# Fitting a minibinder to 2'-5' RNA ligase

The site on 2'-5' RNA ligase considered here poses a problem of mixed chemistry. Aromatic rings lie among hydroxyl groups, histidines and charges of both signs. A binder gains by covering nonpolar surface, but it pays for each polar group that it takes out of water without supplying a new partner.

Target sequence: MRIGFAILLDDESHNFARQVELELCEKFGLCWGLRQSPHITIKTPFDTPDLRPIVNYLEELSTEISPFSIELEGFNSFEPKVLFIDVKDNPALQNLHLRILKDLQEKFQITPSQFEGPNMKFHSSIALEDTTEDKFQEAQAYLSQKKPYFKFKADTIGIFYHLGDAGWAIIRRINLNQTT

Starting minibinder, 69 residues: MLTREDIIKIIRDLIQEVLFAGIAGLDTESMLKVVIQYFKNHGLEEYIDKEYLRKEIREELRKQGFKVN

A model of the two together, with the target as the first chain:
Amino acid sequence: MRIGFAILLDDESHNFARQVELELCEKFGLCWGLRQSPHITIKTPFDTPDLRPIVNYLEELSTEISPFSIELEGFNSFEPKVLFIDVKDNPALQNLHLRILKDLQEKFQITPSQFEGPNMKFHSSIALEDTTEDKFQEAQAYLSQKKPYFKFKADTIGIFYHLGDAGWAIIRRINLNQTT
Amino acid sequence: MLTREDIIKIIRDLIQEVLFAGIAGLDTESMLKVVIQYFKNHGLEEYIDKEYLRKEIREELRKQGFKVN
Repeated sequence: MRIGFAILLDDESHNFARQVELELCEKFGLCWGLRQSPHITIKTPFDTPDLRPIVNYLEELSTEISPFSIELEGFNSFEPKVLFIDVKDNPALQNLHLRILKDLQEKFQITPSQFEGPNMKFHSSIALEDTTEDKFQEAQAYLSQKKPYFKFKADTIGIFYHLGDAGWAIIRRINLNQTT
Repeated sequence: MLTREDIIKIIRDLIQEVLFAGIAGLDTESMLKVVIQYFKNHGLEEYIDKEYLRKEIREELRKQGFKVN
């Protein structure tokens, strides 16, 4: 099975991301982003034969990590194909990502991908895959009229499961330590 | 020693990373850059044949239901 880990957005940020995704789908035909829940990737996809050891690992990790603030500000892109809500620089998010990479390599021999490590760019994608150059340009111009800002407590890690062309489903939500 | 099947699996896995993380475009040339960087990072430079990799990337994108030119 192929899975990944991501921070889930709070309700307000999630609802904003979904509203933007629906607008891009209706106005420009950019609908692929709806095939996954809004998220900020902290572990890119990997194969595992068994989910149970992975869930046990994240449950143990979650007892050591307190909720932390994330700031979302504006839109940005990986031109010409990906539009996303930008994540402001965040040492706590970076440290969590690096901790997970180290643990997965040591415990499960899961090697980091080429996108992962100290230079990982955190973001929340809203359009990808079905972007043509013209649709990308139109969507980017539309988004330039918006200046979103959100600050929320990141408190939940989602395990995302690959569904092939159907996208990605959240199969587990794991709460960070709330009791310190 | 990588086989053809090994190369196809690498391409498939990288396409899925891009889909989930939203970190690159899903066209042949964007994915070619991703695949080349993977090979360089893993000491697999001897397997970098751009025309062959373009062919396998296009086929894999089409198998996964993406429209490719």

The binder meets the site mainly through its first helix and the loop that follows. All structures and binding changes described here are computational predictions rather than experimental observations. Each design is made from the best design so far and compared with it, and mutations are always in the binder.

## 1. V34->F

V34, in the binder's second helix, rests against target F115 and has a backbone hydrogen bond with target Q114. V34->F is a predicted loss for binding. The new complex is too uncertain for its contacts to be read, though the ring may need more room than valine leaves.

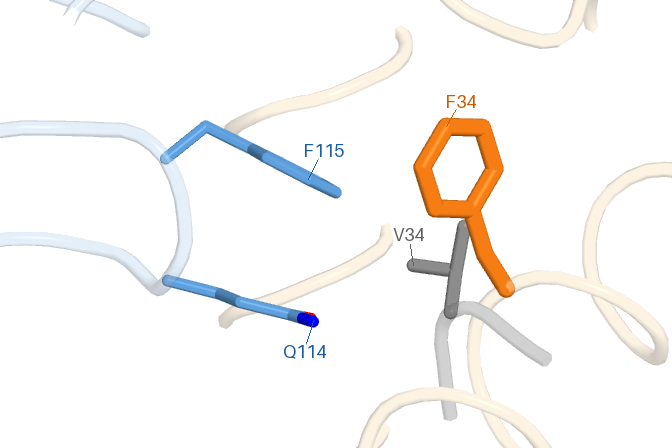
V34->F near target Q114 and F115, with the old side chain gray, the new one orange and target residues blue. In every panel, a dashed line is a polar contact in that particular model; the discussion ignores those that don't recur across predictions.

## 2. K9->R

K9, in the binder's first helix, forms a salt bridge with target D47. The predicted effect of K9->R is to weaken binding. No dependable arrangement emerges. Since the charge is unchanged, the broader shape of arginine's tip may be responsible.

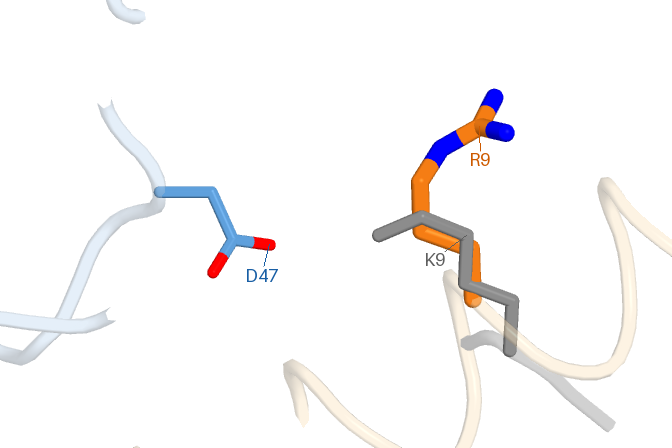
K9->R beside target D47.

## 3. D27->L

The mutation D27->L changes a loop residue that lies against target K81. The computed outcome is a decline in binding. The leucine cannot be placed reliably, but removing a negative charge beside a lysine plausibly gives up an attraction.

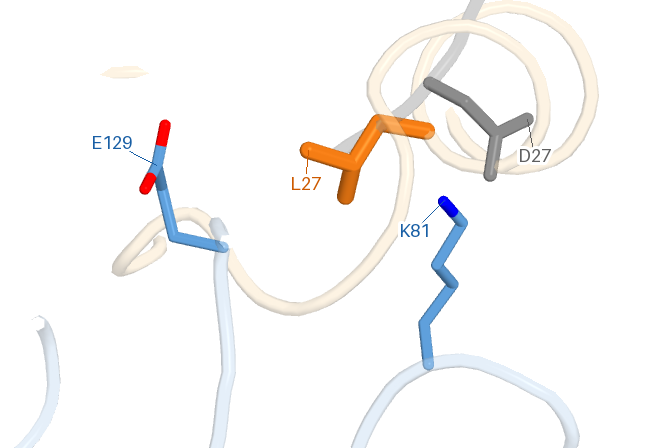
D27->L, laid onto the earlier design's pose, near target K81 and E129.

## 4. F20->I

F20, in the first helix, nestles among target G4, H39, T41, P45, F160 and W168, with a backbone hydrogen bond to H39. Carrying F20->I, the binder is expected to attach less firmly. Its position becomes uncertain, and a short, branched side chain probably cannot cover the surface that a flat ring does.

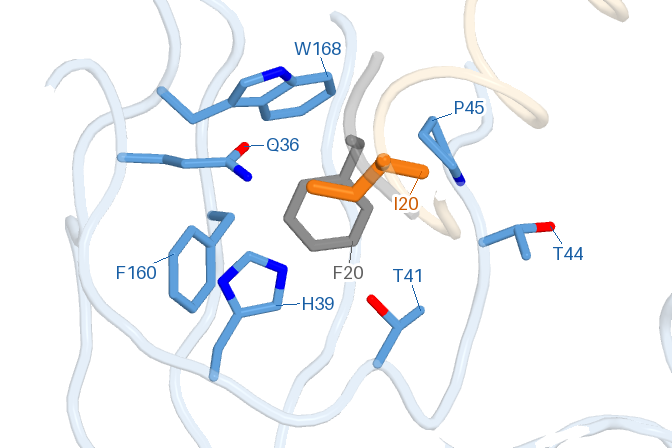
F20->I among target residues including H39, T41, P45, F160 and W168.

## 5. H42->N + R62->K

Neither H42, in the binder's second helix, nor R62, in its third, keeps steady contact with the target. H42->N + R62->K is a predicted gain for binding, and both mutations are carried forward.

The new residues make no lasting contact either. Elsewhere, binder L19 and F20 gain backbone hydrogen bonds to target Q36 and T41 respectively, and binder F66 meets target W32, while binder Y38 loses its backbone bond to target Q114. The effect seems indirect, and neither mutation can be credited alone.

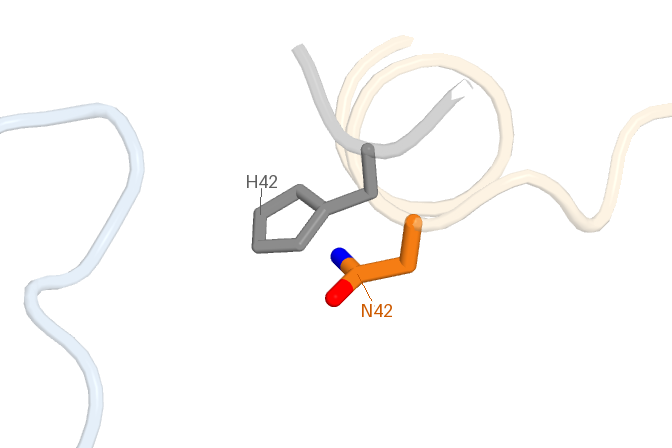
H42->N, with no target residue close enough to be drawn.

## 6. F20->Y

F20->Y adds a hydroxyl to the binder ring, whose pocket now also includes target F5. This is predicted to weaken binding greatly. No reliable complex results, perhaps because the pocket offers the hydroxyl neither space nor a suitable partner.

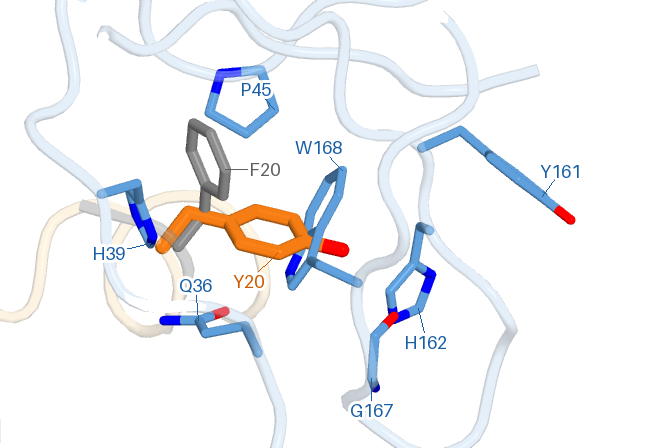
F20->Y, laid onto the earlier design's pose, near target residues including H39, P45, H162 and W168.

## 7. I23->Y + L26->D

Two loop residues change in I23->Y + L26->D: I23 leans on target F115, while L26 only grazes target L128. The computed outcome is a steep decline in binding. The new contacts are unresolved, and the cause could be tyrosine's bulk, aspartate's charge or both.

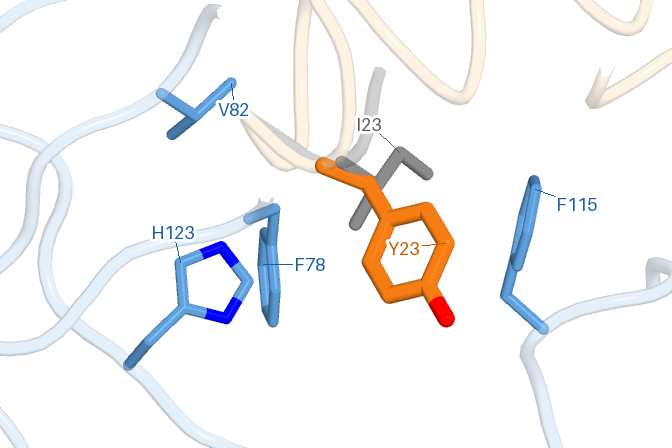
I23->Y near target F78, V82, F115 and H123.

## 8. G22->F + D27->Y

In the same binder loop, G22 has a backbone hydrogen bond to target H123, and D27 now forms a salt bridge with target K81. Carrying G22->F + D27->Y, the binder is expected to hold far less firmly. It finds no well-defined position. A ring replacing glycine may obstruct the backbone's close approach, and tyrosine cannot keep the salt bridge, but these costs cannot be separated.

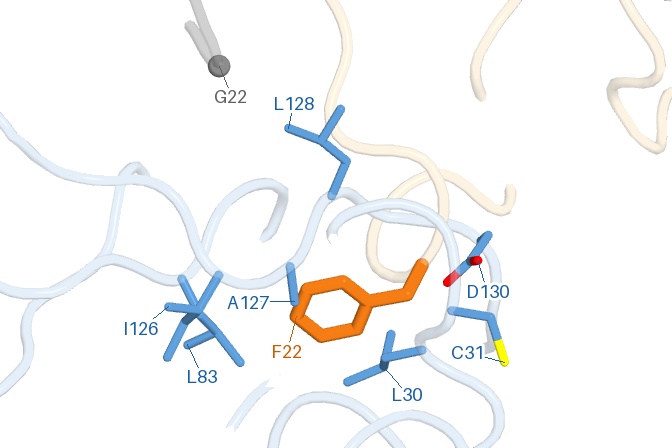
G22->F, laid onto the earlier design's pose, near target residues including L83, I126, A127 and L128.

## 9. V18->A

V18, in the first helix, touches target F115. V18->A is a large predicted loss for binding. The resulting structure is uncertain. Trimming two methyl groups may loosen the packing against that ring, or within the binder itself.

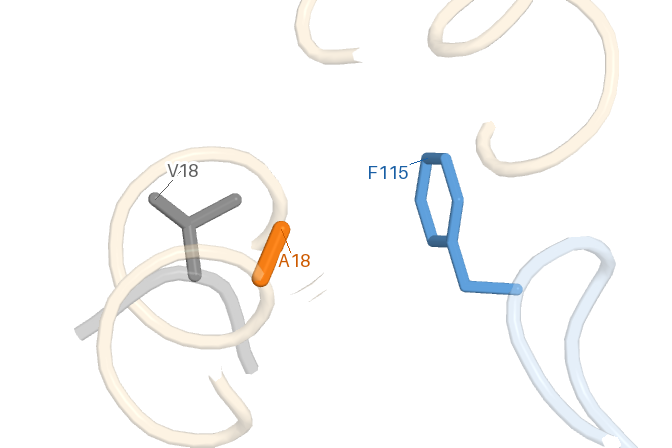
V18->A beside target F115.

## 10. F20->M

F20->M puts a flexible chain in place of the binder ring that meets target H39, P45, F160 and W168. The modelled effect is to weaken binding sharply, with no trustworthy contacts to inspect. Methionine is also hydrophobic, which suggests that hydrophobicity alone does not satisfy this pocket.

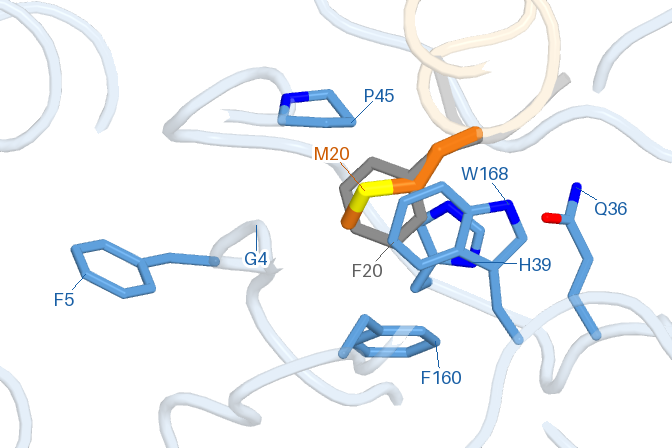
F20->M among target residues including G4, F5, H39, F160 and W168.

## 11. G25->E

G25->E adds a charged side chain where the binder loop just brushes target K81 and E129. The predicted outcome is a large decline in binding. Where the glutamate would lie is unclear. It might repel target E129, or the loop might need a backbone conformation that glycine adopts more easily.

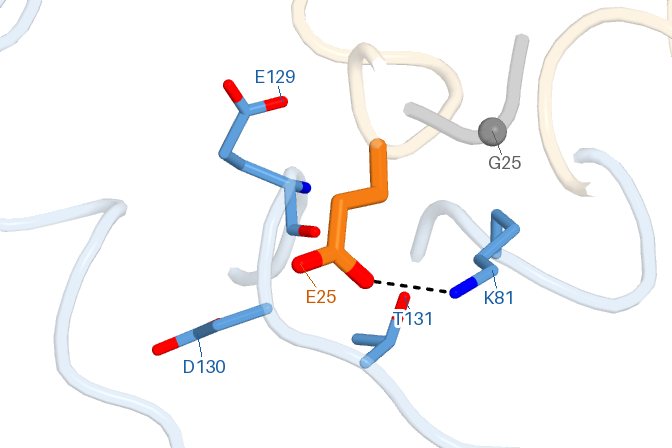
G25->E near target K81, E129, D130 and T131.

## 12. Q16->I

Q16, in the first helix, hydrogen-bonds to target R2 and H162 and also lies against the latter. Carrying Q16->I, the binder is expected to attach more firmly, and this becomes the best design so far.

I16 gives up those hydrogen bonds but fits against target R2, P45, H162 and W168. The broader nonpolar contact probably outweighs bonds for which water can compete. The gain comes even though binder E17 now sits near the like charge of target E116.

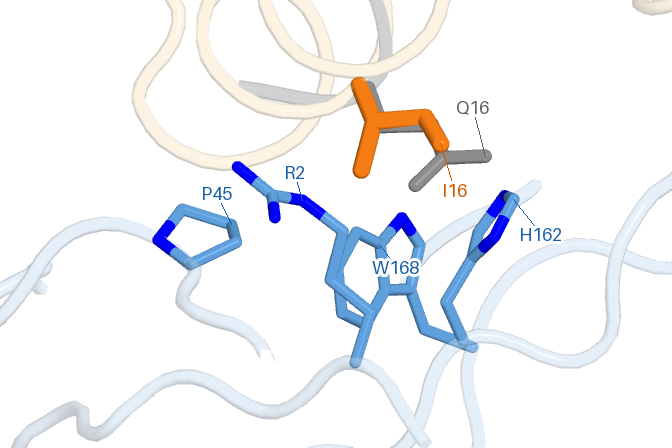
Q16->I among target R2, P45, H162 and W168.

## 13. L19->D

L19, a helical turn further along, rests on target W32 and has a backbone hydrogen bond to target Q36. L19->D is a large predicted gain for binding, and it is kept.

D19 retains the backbone bond and adds hydrogen bonds to target W32, Q36 and W168, while binder Q37 loses touch with target Q114. Tryptophan is largely nonpolar, but its ring NH donates hydrogen bonds, as does glutamine's amide. A carboxylate likely suits this cluster because it can accept from several donors, which leucine's side chain cannot do.

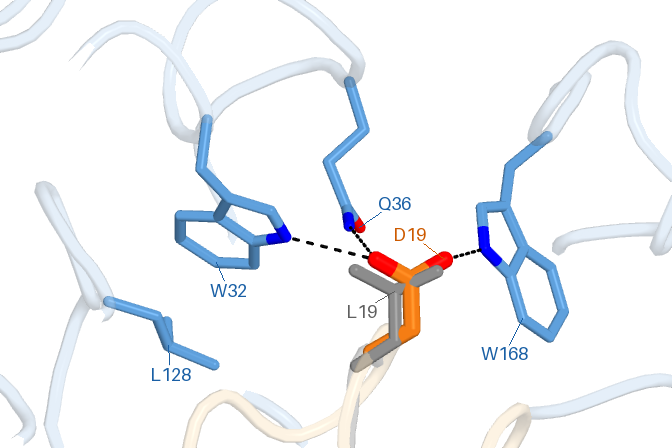
L19->D among target W32, Q36, L128 and W168.

## 14. E17->D

E17, in the first helix, hydrogen-bonds to target T44 and S113 and lies along target T44, P45 and F115, close to E116. The predicted effect of E17->D is to weaken binding.

D17 still touches target P45 and forms a salt bridge with target R2, but the hydrogen bonds and the other packing are gone. Binder A21 also parts from target T41. The shorter side chain apparently cannot reach the old partners, and the new salt bridge does not make up for them.

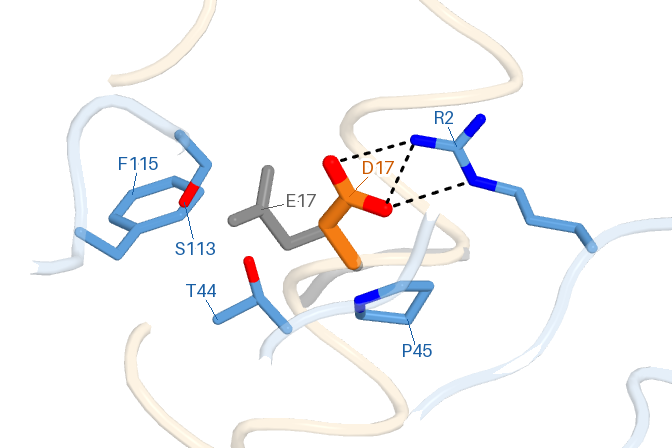
E17->D near target R2, T44, P45, S113 and F115.

## 15. E17->Q

E17->Q keeps the length with which the binder reaches target T44 and S113, and removes the charge near target E116. The computed outcome is a severe decline in binding, and the complex is poorly defined. Together with the aspartate result, this suggests that both reach and a carboxylate matter, despite the neighbouring negative charge.

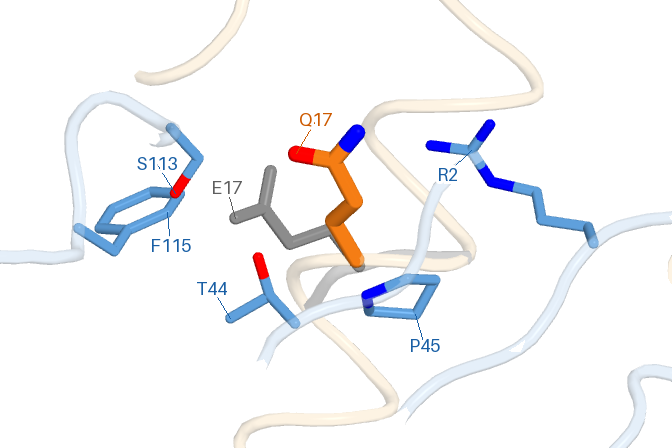
E17->Q, laid onto the earlier design's pose, near target R2, T44, P45, S113 and F115.

## 16. F20->L

Binder F20 still occupies the pocket bounded by target residues including H39, T41, F160 and W168. Carrying F20->L, the binder is expected to attach much less firmly. Its placement is unreliable. Leucine joins isoleucine, methionine and tyrosine in pointing to a pocket shaped for a flat, unsubstituted ring.

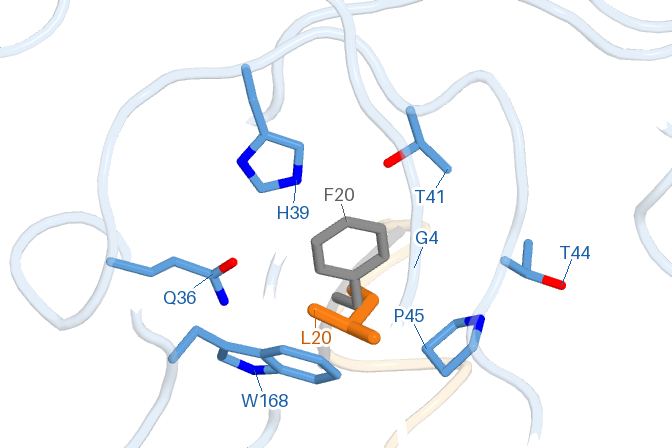
F20->L, laid onto the earlier design's pose, near target residues including G4, H39, T41, P45 and W168.

## 17. I16->N + D19->V

Binder I16 contacts target R2, P45, H162 and W168, while binder D19 hydrogen-bonds to target W32, Q36 and W168. I16->N + D19->V is a large predicted loss for binding.

N16 touches only target R2, and V19 only target W32. Contacts gained elsewhere, including backbone bonds from binder D13 and Y38 to target R2 and Q114 respectively, do not compensate. The polar and nonpolar side chains appear to be mismatched to their surroundings, although each mutation's share is unknown.

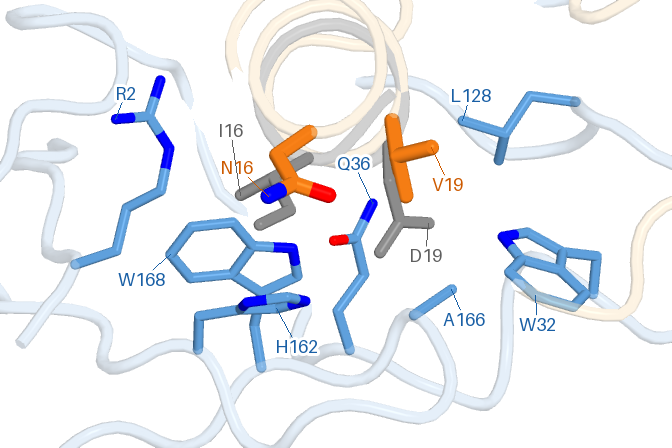
I16->N + D19->V among target residues including R2, W32, Q36, H162 and W168.

## What this target asks of a binder

The best design overall is design 13, which carries Q16->I + L19->D + H42->N + R62->K and is predicted to bind far better than the start.

Final sequence: MLTREDIIKIIRDLIIEVDFAGIAGLDTESMLKVVIQYFKNNGLEEYIDKEYLRKEIREELKKQGFKVN

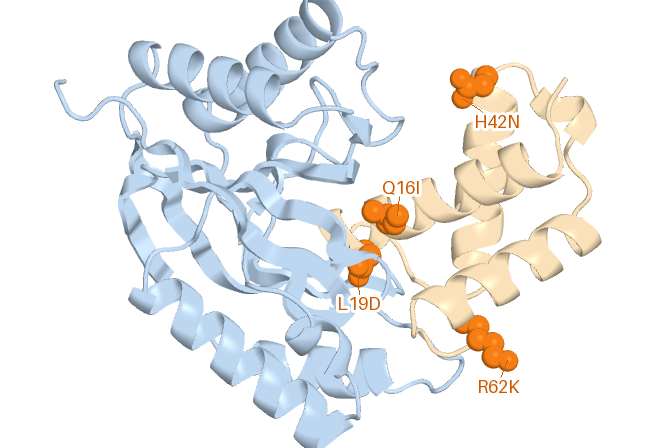
The whole final complex, with the target pale blue, the binder pale orange and side chains that differ from the start as orange spheres.

The predictions favor an interface centred on four positions in the binder's first helix. Position 20 prefers phenylalanine to every replacement tried. Position 16 suits a nonpolar side chain against target P45, H162 and W168. Position 19 suits aspartate, accepting hydrogen bonds from target W32, Q36 and W168, and position 17 suits glutamate, reaching target T44 and S113. The same target tryptophan thus serves as both a packing surface and a hydrogen-bond partner.

Around this core, the predictions favor keeping binder V18 and V34 near target F115, binder K9 opposite target D47, and binder D27 opposite target K81. Binder N42 and K62 are favored as a pair, for reasons the contacts leave open. The changes to avoid are added bulk or charge in the glycine-containing loop, although much of that evidence comes from paired mutations, and seemingly conservative swaps that alter the reach, shape or charge of a well-fitted side chain.